# Editing a nanobody against an HPr-rel-A system PqqD family protein

The starting design is a 122-residue nanobody modelled against an HPr-rel-A system PqqD family protein from Alphaproteobacteria, possibly one domain of it.

Target: MPDPAYRAAPPGALRVEPLGEVTAIFDRRSVQTHLVVSPMPEILEAMGTGDCDAATLAARLAARFDLDGAADVGAILNERLGELAAMGLVERA

Starting nanobody: QVQLQESGGGLVQAGGSLRLSCAAAGRTSSIPVMGWFRQAPGKEREFVGTMILAKEKTYYADSVKGRFIISRDNAKNTVYLQMNSLKPEDTAVYYCAASVERYSGMIPFDYWGQGTQVTVSS

Numbering is sequential along each chain, with no antibody scheme. The nanobody's CDR3 loop lies along a target strand, where G105, I107 and F109 make backbone hydrogen bonds to target V37, L35 and T33. Its Y103, M106 and P108 rest against the target helix bearing M87. Framework and CDR2 residues reach target L19, V22 and neighbouring strands, and framework E44 forms a salt bridge with target R28.

All structures and effects here are computed, and none has been confirmed by experiment. Edits always refer to the nanobody. Each mutant is compared with the parent sequence, the best design so far, which changes only when a mutant improves on it.

## Contacts from CDR2 and CDR3

What does Y59R+Y103F+I107T do? Y59 lies against target L19 and V22 and hydrogen-bonds to E21, Y103 touches target M87, and I107 pairs with the target's L35 backbone.

Prediction: Computed binding goes down, and the mutant has no reliable placement on the target. Putting a charge beside two hydrophobic residues may contribute, but the three edits cannot be separated.

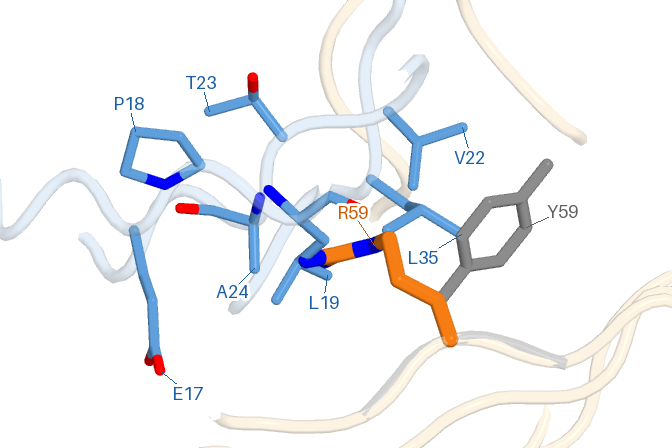
Y59R, overlaid on the parent's pose near target L19, V22 and L35, with the old side chain gray, the new one orange and target residues blue. Here and below, any dashes link polar atoms that lie close in one sampled model; a bond that most other predictions lack is treated as absent in the text.

How does S104W+I107Y+D110W fare? S104 hydrogen-bonds to target R80, I107 bonds to the target's L35 backbone, and D110 grazes target Q32.

Prediction: Computed binding goes down. The complex is too uncertain for new contacts to be read. Three added aromatic side chains may be more than this loop can accommodate.

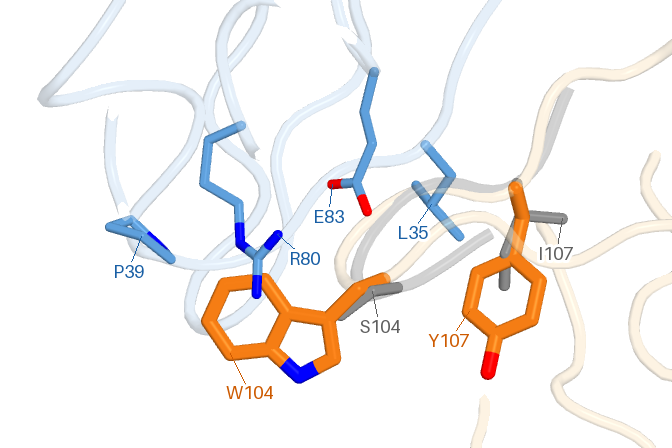
S104W and I107Y with target L35, P39, R80 and E83.

## CDR3 beside the target helix

What happens with P108S, which replaces a proline resting on target M87?

Prediction: Computed binding goes up sharply, and this mutant becomes the parent sequence. S108 hydrogen-bonds to target H34. Nearby, R102 now meets target M87, Y103 reaches E83 and I107 packs against L35, while the S104 bond to target R80 and the M106 contact with L84 disappear. Serine offers a hydroxyl and frees the backbone from proline's ring, which probably lets the loop settle more closely.

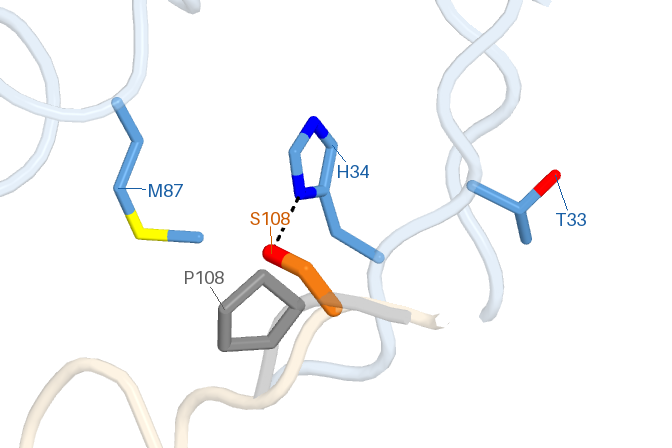
P108S with target T33, H34 and M87.

Y103 now covers E83, A86 and M87 on the target helix. What does Y103I change?

Prediction: Computed binding goes down. Of those three residues, isoleucine keeps only E83. S104 gains a hydrogen bond to target E83, but R102 leaves M87 and G105 loses its backbone bond to V37. A branched side chain seems unable to replace the ring's broad surface.

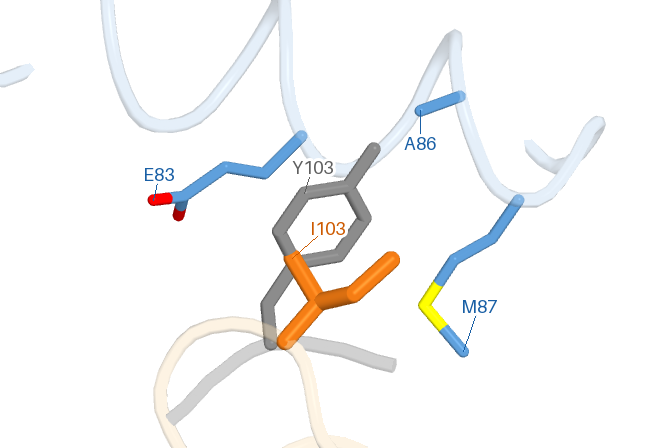
Y103I with target E83, A86 and M87.

What about R102Y, where the arginine leans on target M87?

Prediction: This mutant's computed binding goes down. Y102 finds no lasting contact, Y103 slips off target M87, and the G105 bond to target V37 is lost. The rigid ring may fit the loop less well than a long, flexible arginine.

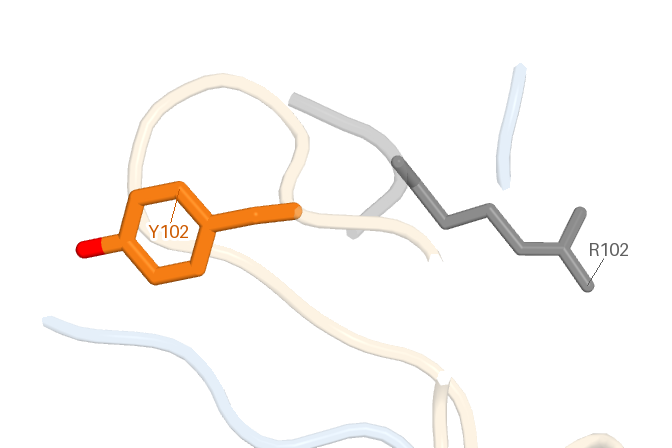
R102Y, with the parent overlaid on the mutant's pose and no target residue near enough to draw.

D110 only brushes target Q32. What is the effect of D110S?

Prediction: Computed binding goes down. S110 makes no consistent contact, and R102 loses target M87, although S104 gains a bond to E83. The direct contacts explain little; the aspartate may help hold CDR3 in shape.

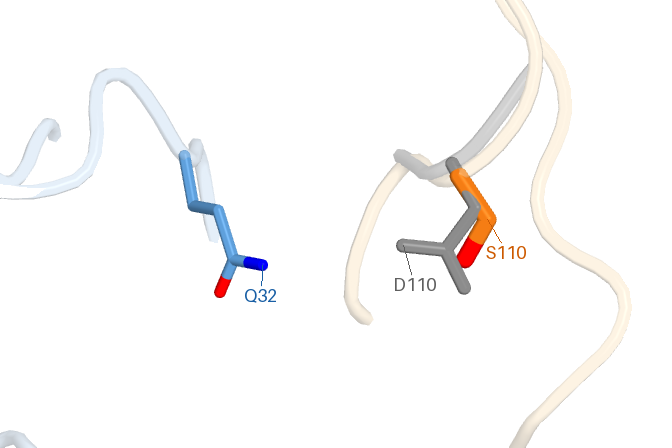
D110S with target Q32.

How does Y103W compare with the tyrosine lying across target E83, A86 and M87?

Prediction: Computed binding stays about level, so Y103 is kept. The tryptophan sits elsewhere, against target V22, L35 and V37, while F47 gains target A24 and R102 loses M87. This other hydrophobic patch appears to compensate for the helix contacts given up.

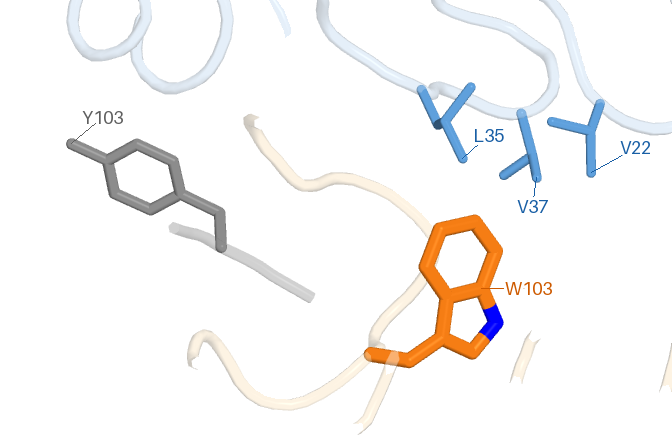
Y103W with target V22, L35 and V37, the parent overlaid on the mutant's pose.

## CDR1 and CDR2

What comes of V33A+K57D+T58M? V33 in CDR1 just reaches target L35. In CDR2, K57 grazes target E21 and T58 has no regular partner.

Prediction: Computed binding goes up by a large margin, and all three edits join P108S in the parent sequence. A33 still only skims target L35, and neither D57 nor M58 holds a contact, so the contacts do not explain the gain. An effect on loop shape is possible, but no single edit can take the credit.

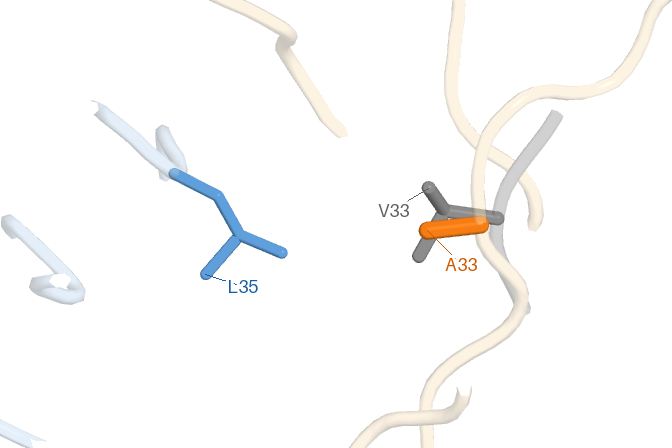
V33A with target L35.

Y59 sits against target L19 and V22. What does Y59W do there?

Prediction: Computed binding goes down. W59 keeps both contacts and adds packing against target E21, so lost contact is not the explanation. The larger ring may simply suit this target loop less well than tyrosine does.

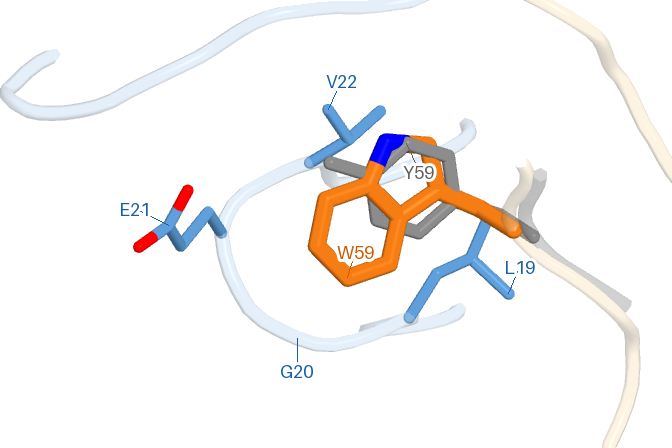
Y59W with target L19, G20, E21 and V22.

## CDR3 between strand and helix

What follows from R102I+G105L+S108F? R102 touches target M87, G105 pairs with the target's V37 backbone, and S108 hydrogen-bonds to target H34.

Prediction: Computed binding goes down steeply. I102 has no stable partner. L105 keeps the backbone bond and presses on target V37, M40 and R80, while F108 trades the hydrogen bond for packing on Q32, H34 and M87. Y103 loses target E83 and A86, suggesting that the added bulk displaces the loop.

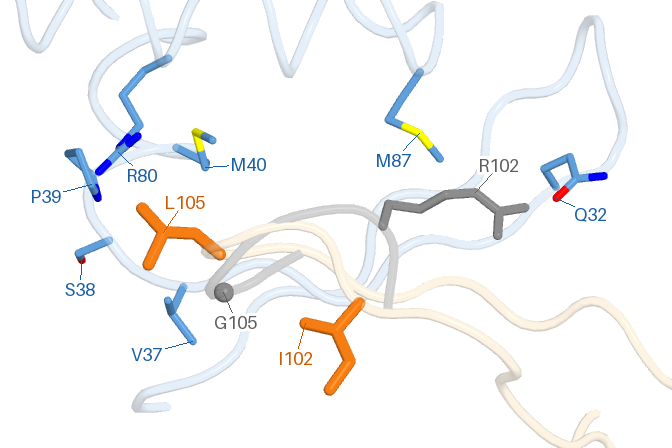
G105L and R102I with target V37, M40, R80 and M87.

And Y59H+S104R+S108R? Y59 covers target L19 and V22, S104 lightly touches target M40, and S108 bonds to target H34.

Prediction: The mutant's computed binding goes down a long way. H59 retains only target V22, R104 lies against the like-charged target R80, and R108 pushes against Q32, H34 and M87. R102, Y103 and I107 each lose a contact. Repulsion and crowding are both plausible causes.

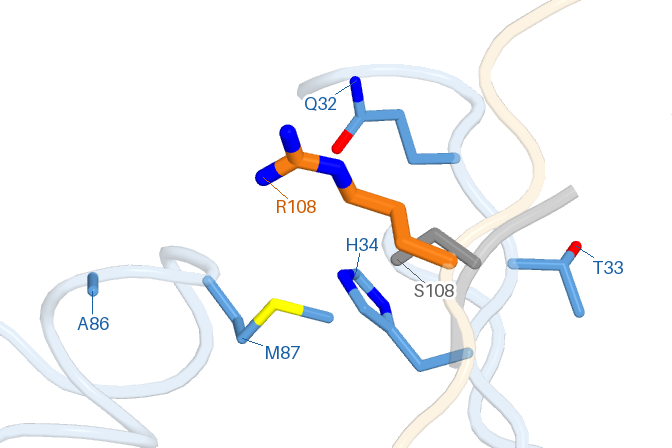
S108R with target Q32, H34, A86 and M87.

What does R102I do alone, replacing the arginine on target M87?

Prediction: Computed binding goes down, even though I102 still packs against target M87. The contacts do not account for this. Since tyrosine also falls short here, arginine's charge or flexibility may matter beyond that packing.

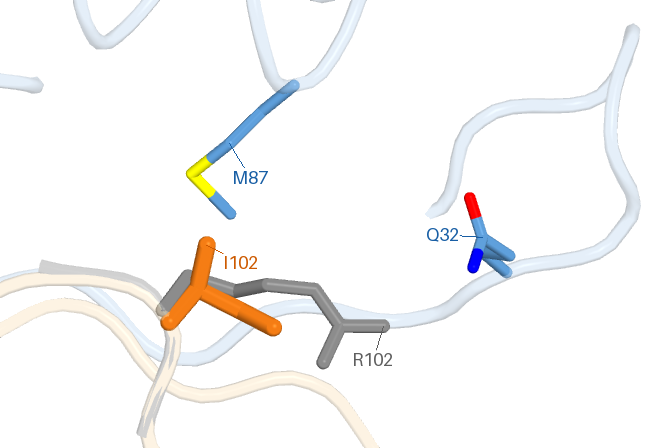
R102I with target Q32 and M87.

I107 meets target L35 through both its backbone and its side chain. How does I107S fare?

Prediction: Computed binding is essentially unchanged, and the parent sequence keeps I107. Serine preserves the backbone bond, but both it and T50 lack the earlier packing on target L35. S104 gains a hydrogen bond involving the backbone with target R80. The strand pairing probably matters more here than the side chain.

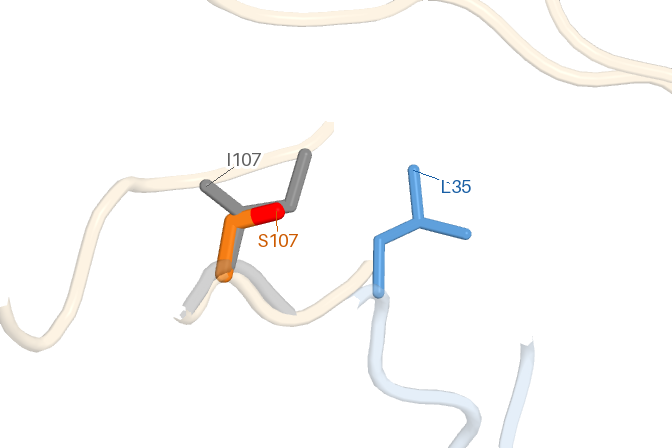
I107S with target L35.

What happens when S108R alone replaces the serine bonded to target H34?

Prediction: Computed binding goes down heavily. R108 lies against target Q32, H34 and M87 without the hydrogen bond, while R102 loses M87 and Y103 loses E83 and A86. This edit is enough for a large loss by itself. Together with the proline and phenylalanine mutants, it suggests that the site suits a small polar side chain.

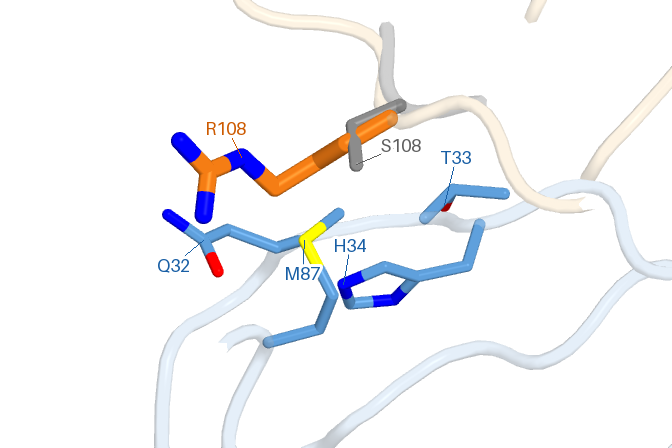
S108R with target Q32, T33, H34 and M87.

M106 nestles among target V36, M40, E83 and M87. What is the result of M106R?

Prediction: Here computed binding goes down sharply. R106 forms a salt bridge with target E83 and still touches M40 and M87, but no longer V36. The G105 bond to target V37 and the R102 contact with M87 also go. The salt bridge apparently cannot repay the cost of placing a charge in a largely hydrophobic pocket.

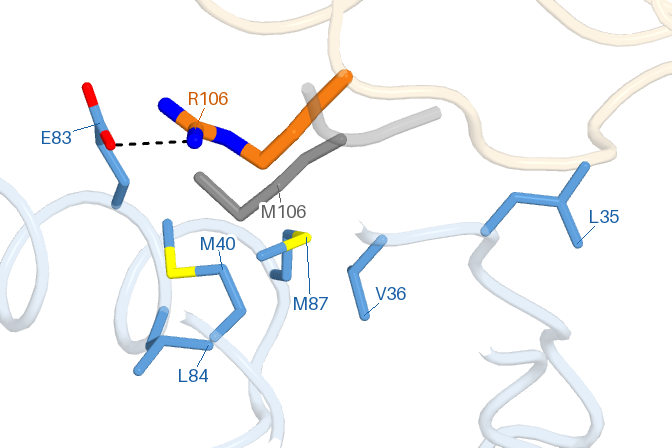
M106R with target V36, M40, E83 and M87.

What does Y103N do to the tyrosine's contacts with target E83, A86 and M87?

Prediction: Computed binding goes down substantially. Asparagine only grazes target A86, T50 loses L35, and G105 loses its bond to V37. With tryptophan level and isoleucine lower, the pattern suggests a preference for a large aromatic side chain.

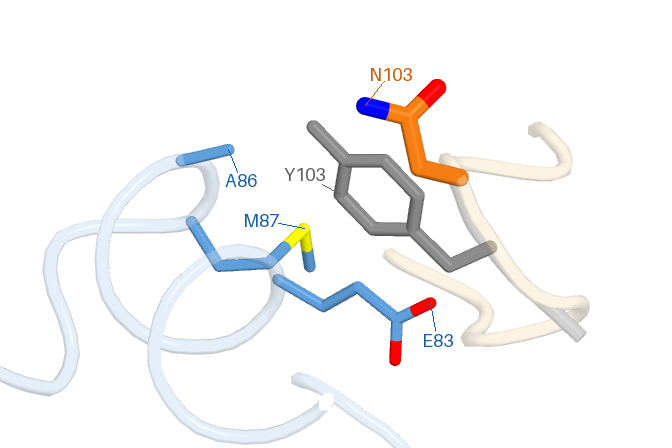
Y103N with target E83, A86 and M87.

How about Y103N+I107V+F109G? Y103 lies on the target helix and I107 holds target L35. F109 pairs with the target's T33 backbone and covers T33 and L35.

Prediction: Computed binding goes down markedly, and no dependable pose emerges. Y103N is already costly alone, so the share of the other edits is unknown, though glycine does remove the ring covering the target strand.

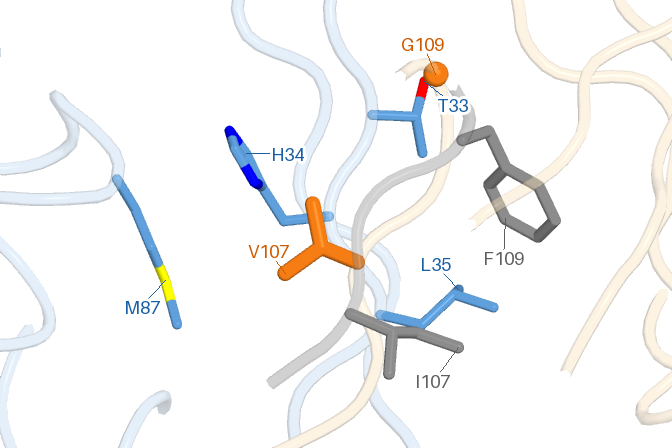
I107V and F109G with target T33, H34, L35 and M87.

What does Y103S+S104F+F109W bring? Y103 spans target E83, A86 and M87, S104 skims target M40, and F109 sits on target T33 and L35.

Prediction: Computed binding goes down greatly, with the nanobody's position left uncertain. Losing the aromatic residue at 103 is a likely contributor, given the other mutants there, but the two enlargements may also matter.

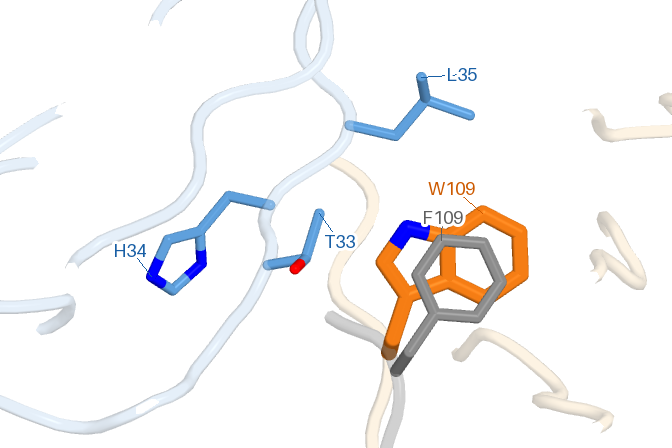
F109W with target T33, H34 and L35.

How does S104G+M106Q+F109L compare? S104 is in slight contact with target M40, M106 fills the pocket by target V36, M40, E83 and M87, and F109 covers target T33 and L35.

Prediction: Computed binding goes down by a wide margin. G104 makes no lasting contact, while L109 keeps the phenylalanine's partners. Q106 stays in the pocket and bonds to the target's V37 backbone, but G105 loses its own bond there, R102 leaves M87 and Y103 leaves E83. A polar residue in the pocket may be the problem, as with M106R, although it is not tested alone.

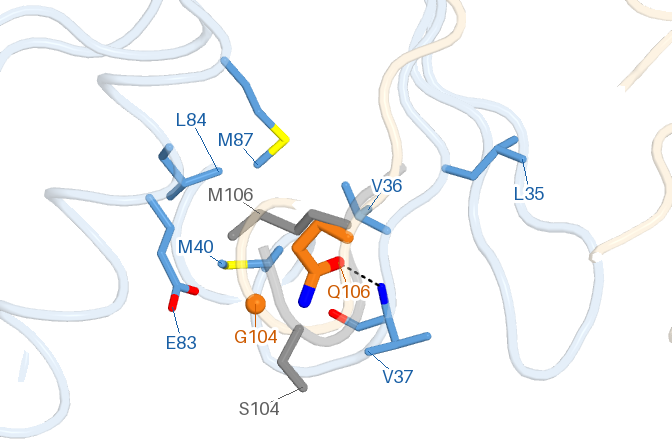
M106Q and S104G with target V36, V37, M40 and M87.

## What the target asks of a binder

The best design overall carries V33A+K57D+T58M+P108S. Its computed binding is far above that of the starting design, and its interface is predicted with confidence.

Final nanobody: QVQLQESGGGLVQAGGSLRLSCAAAGRTSSIPAMGWFRQAPGKEREFVGTMILAKEDMYYADSVKGRFIISRDNAKNTVYLQMNSLKPEDTAVYYCAASVERYSGMISFDYWGQGTQVTVSS

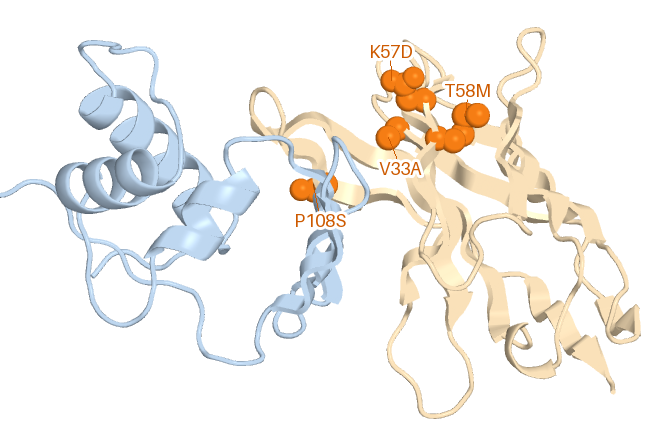
The final complex, with the target pale blue, the nanobody pale orange and the side chains that differ from the start as orange spheres.

The predictions favor a CDR3 that pairs with target V37, L35 and T33 through the backbone of nanobody positions 105, 107 and 109. Around that pairing, they favor hydrophobic methionine at 106 for the pocket between strand and helix, a large aromatic residue at 103, and a small polar serine at 108 beside target H34. Arginine at 102 and aspartate at 110 do better than the replacements tried. Position 107 accepts either isoleucine or serine, while F109 covers the strand but is never edited alone.

Outside CDR3, tyrosine at 59 is favored against target L19 and V22, and A33, D57 and M58 are supported only as a group. F37, E44, R45, F47 and T50 complete the modelled interface and remain untested.

The predictions argue against bulk or proline at 108, a positive charge at 106 and smaller non-aromatic residues at 103. More tentatively, they discourage a positive charge at 104 near target R80. An added contact or salt bridge does not ensure better computed binding, especially when the loop gives up its hold on the target's helix or strand to make it.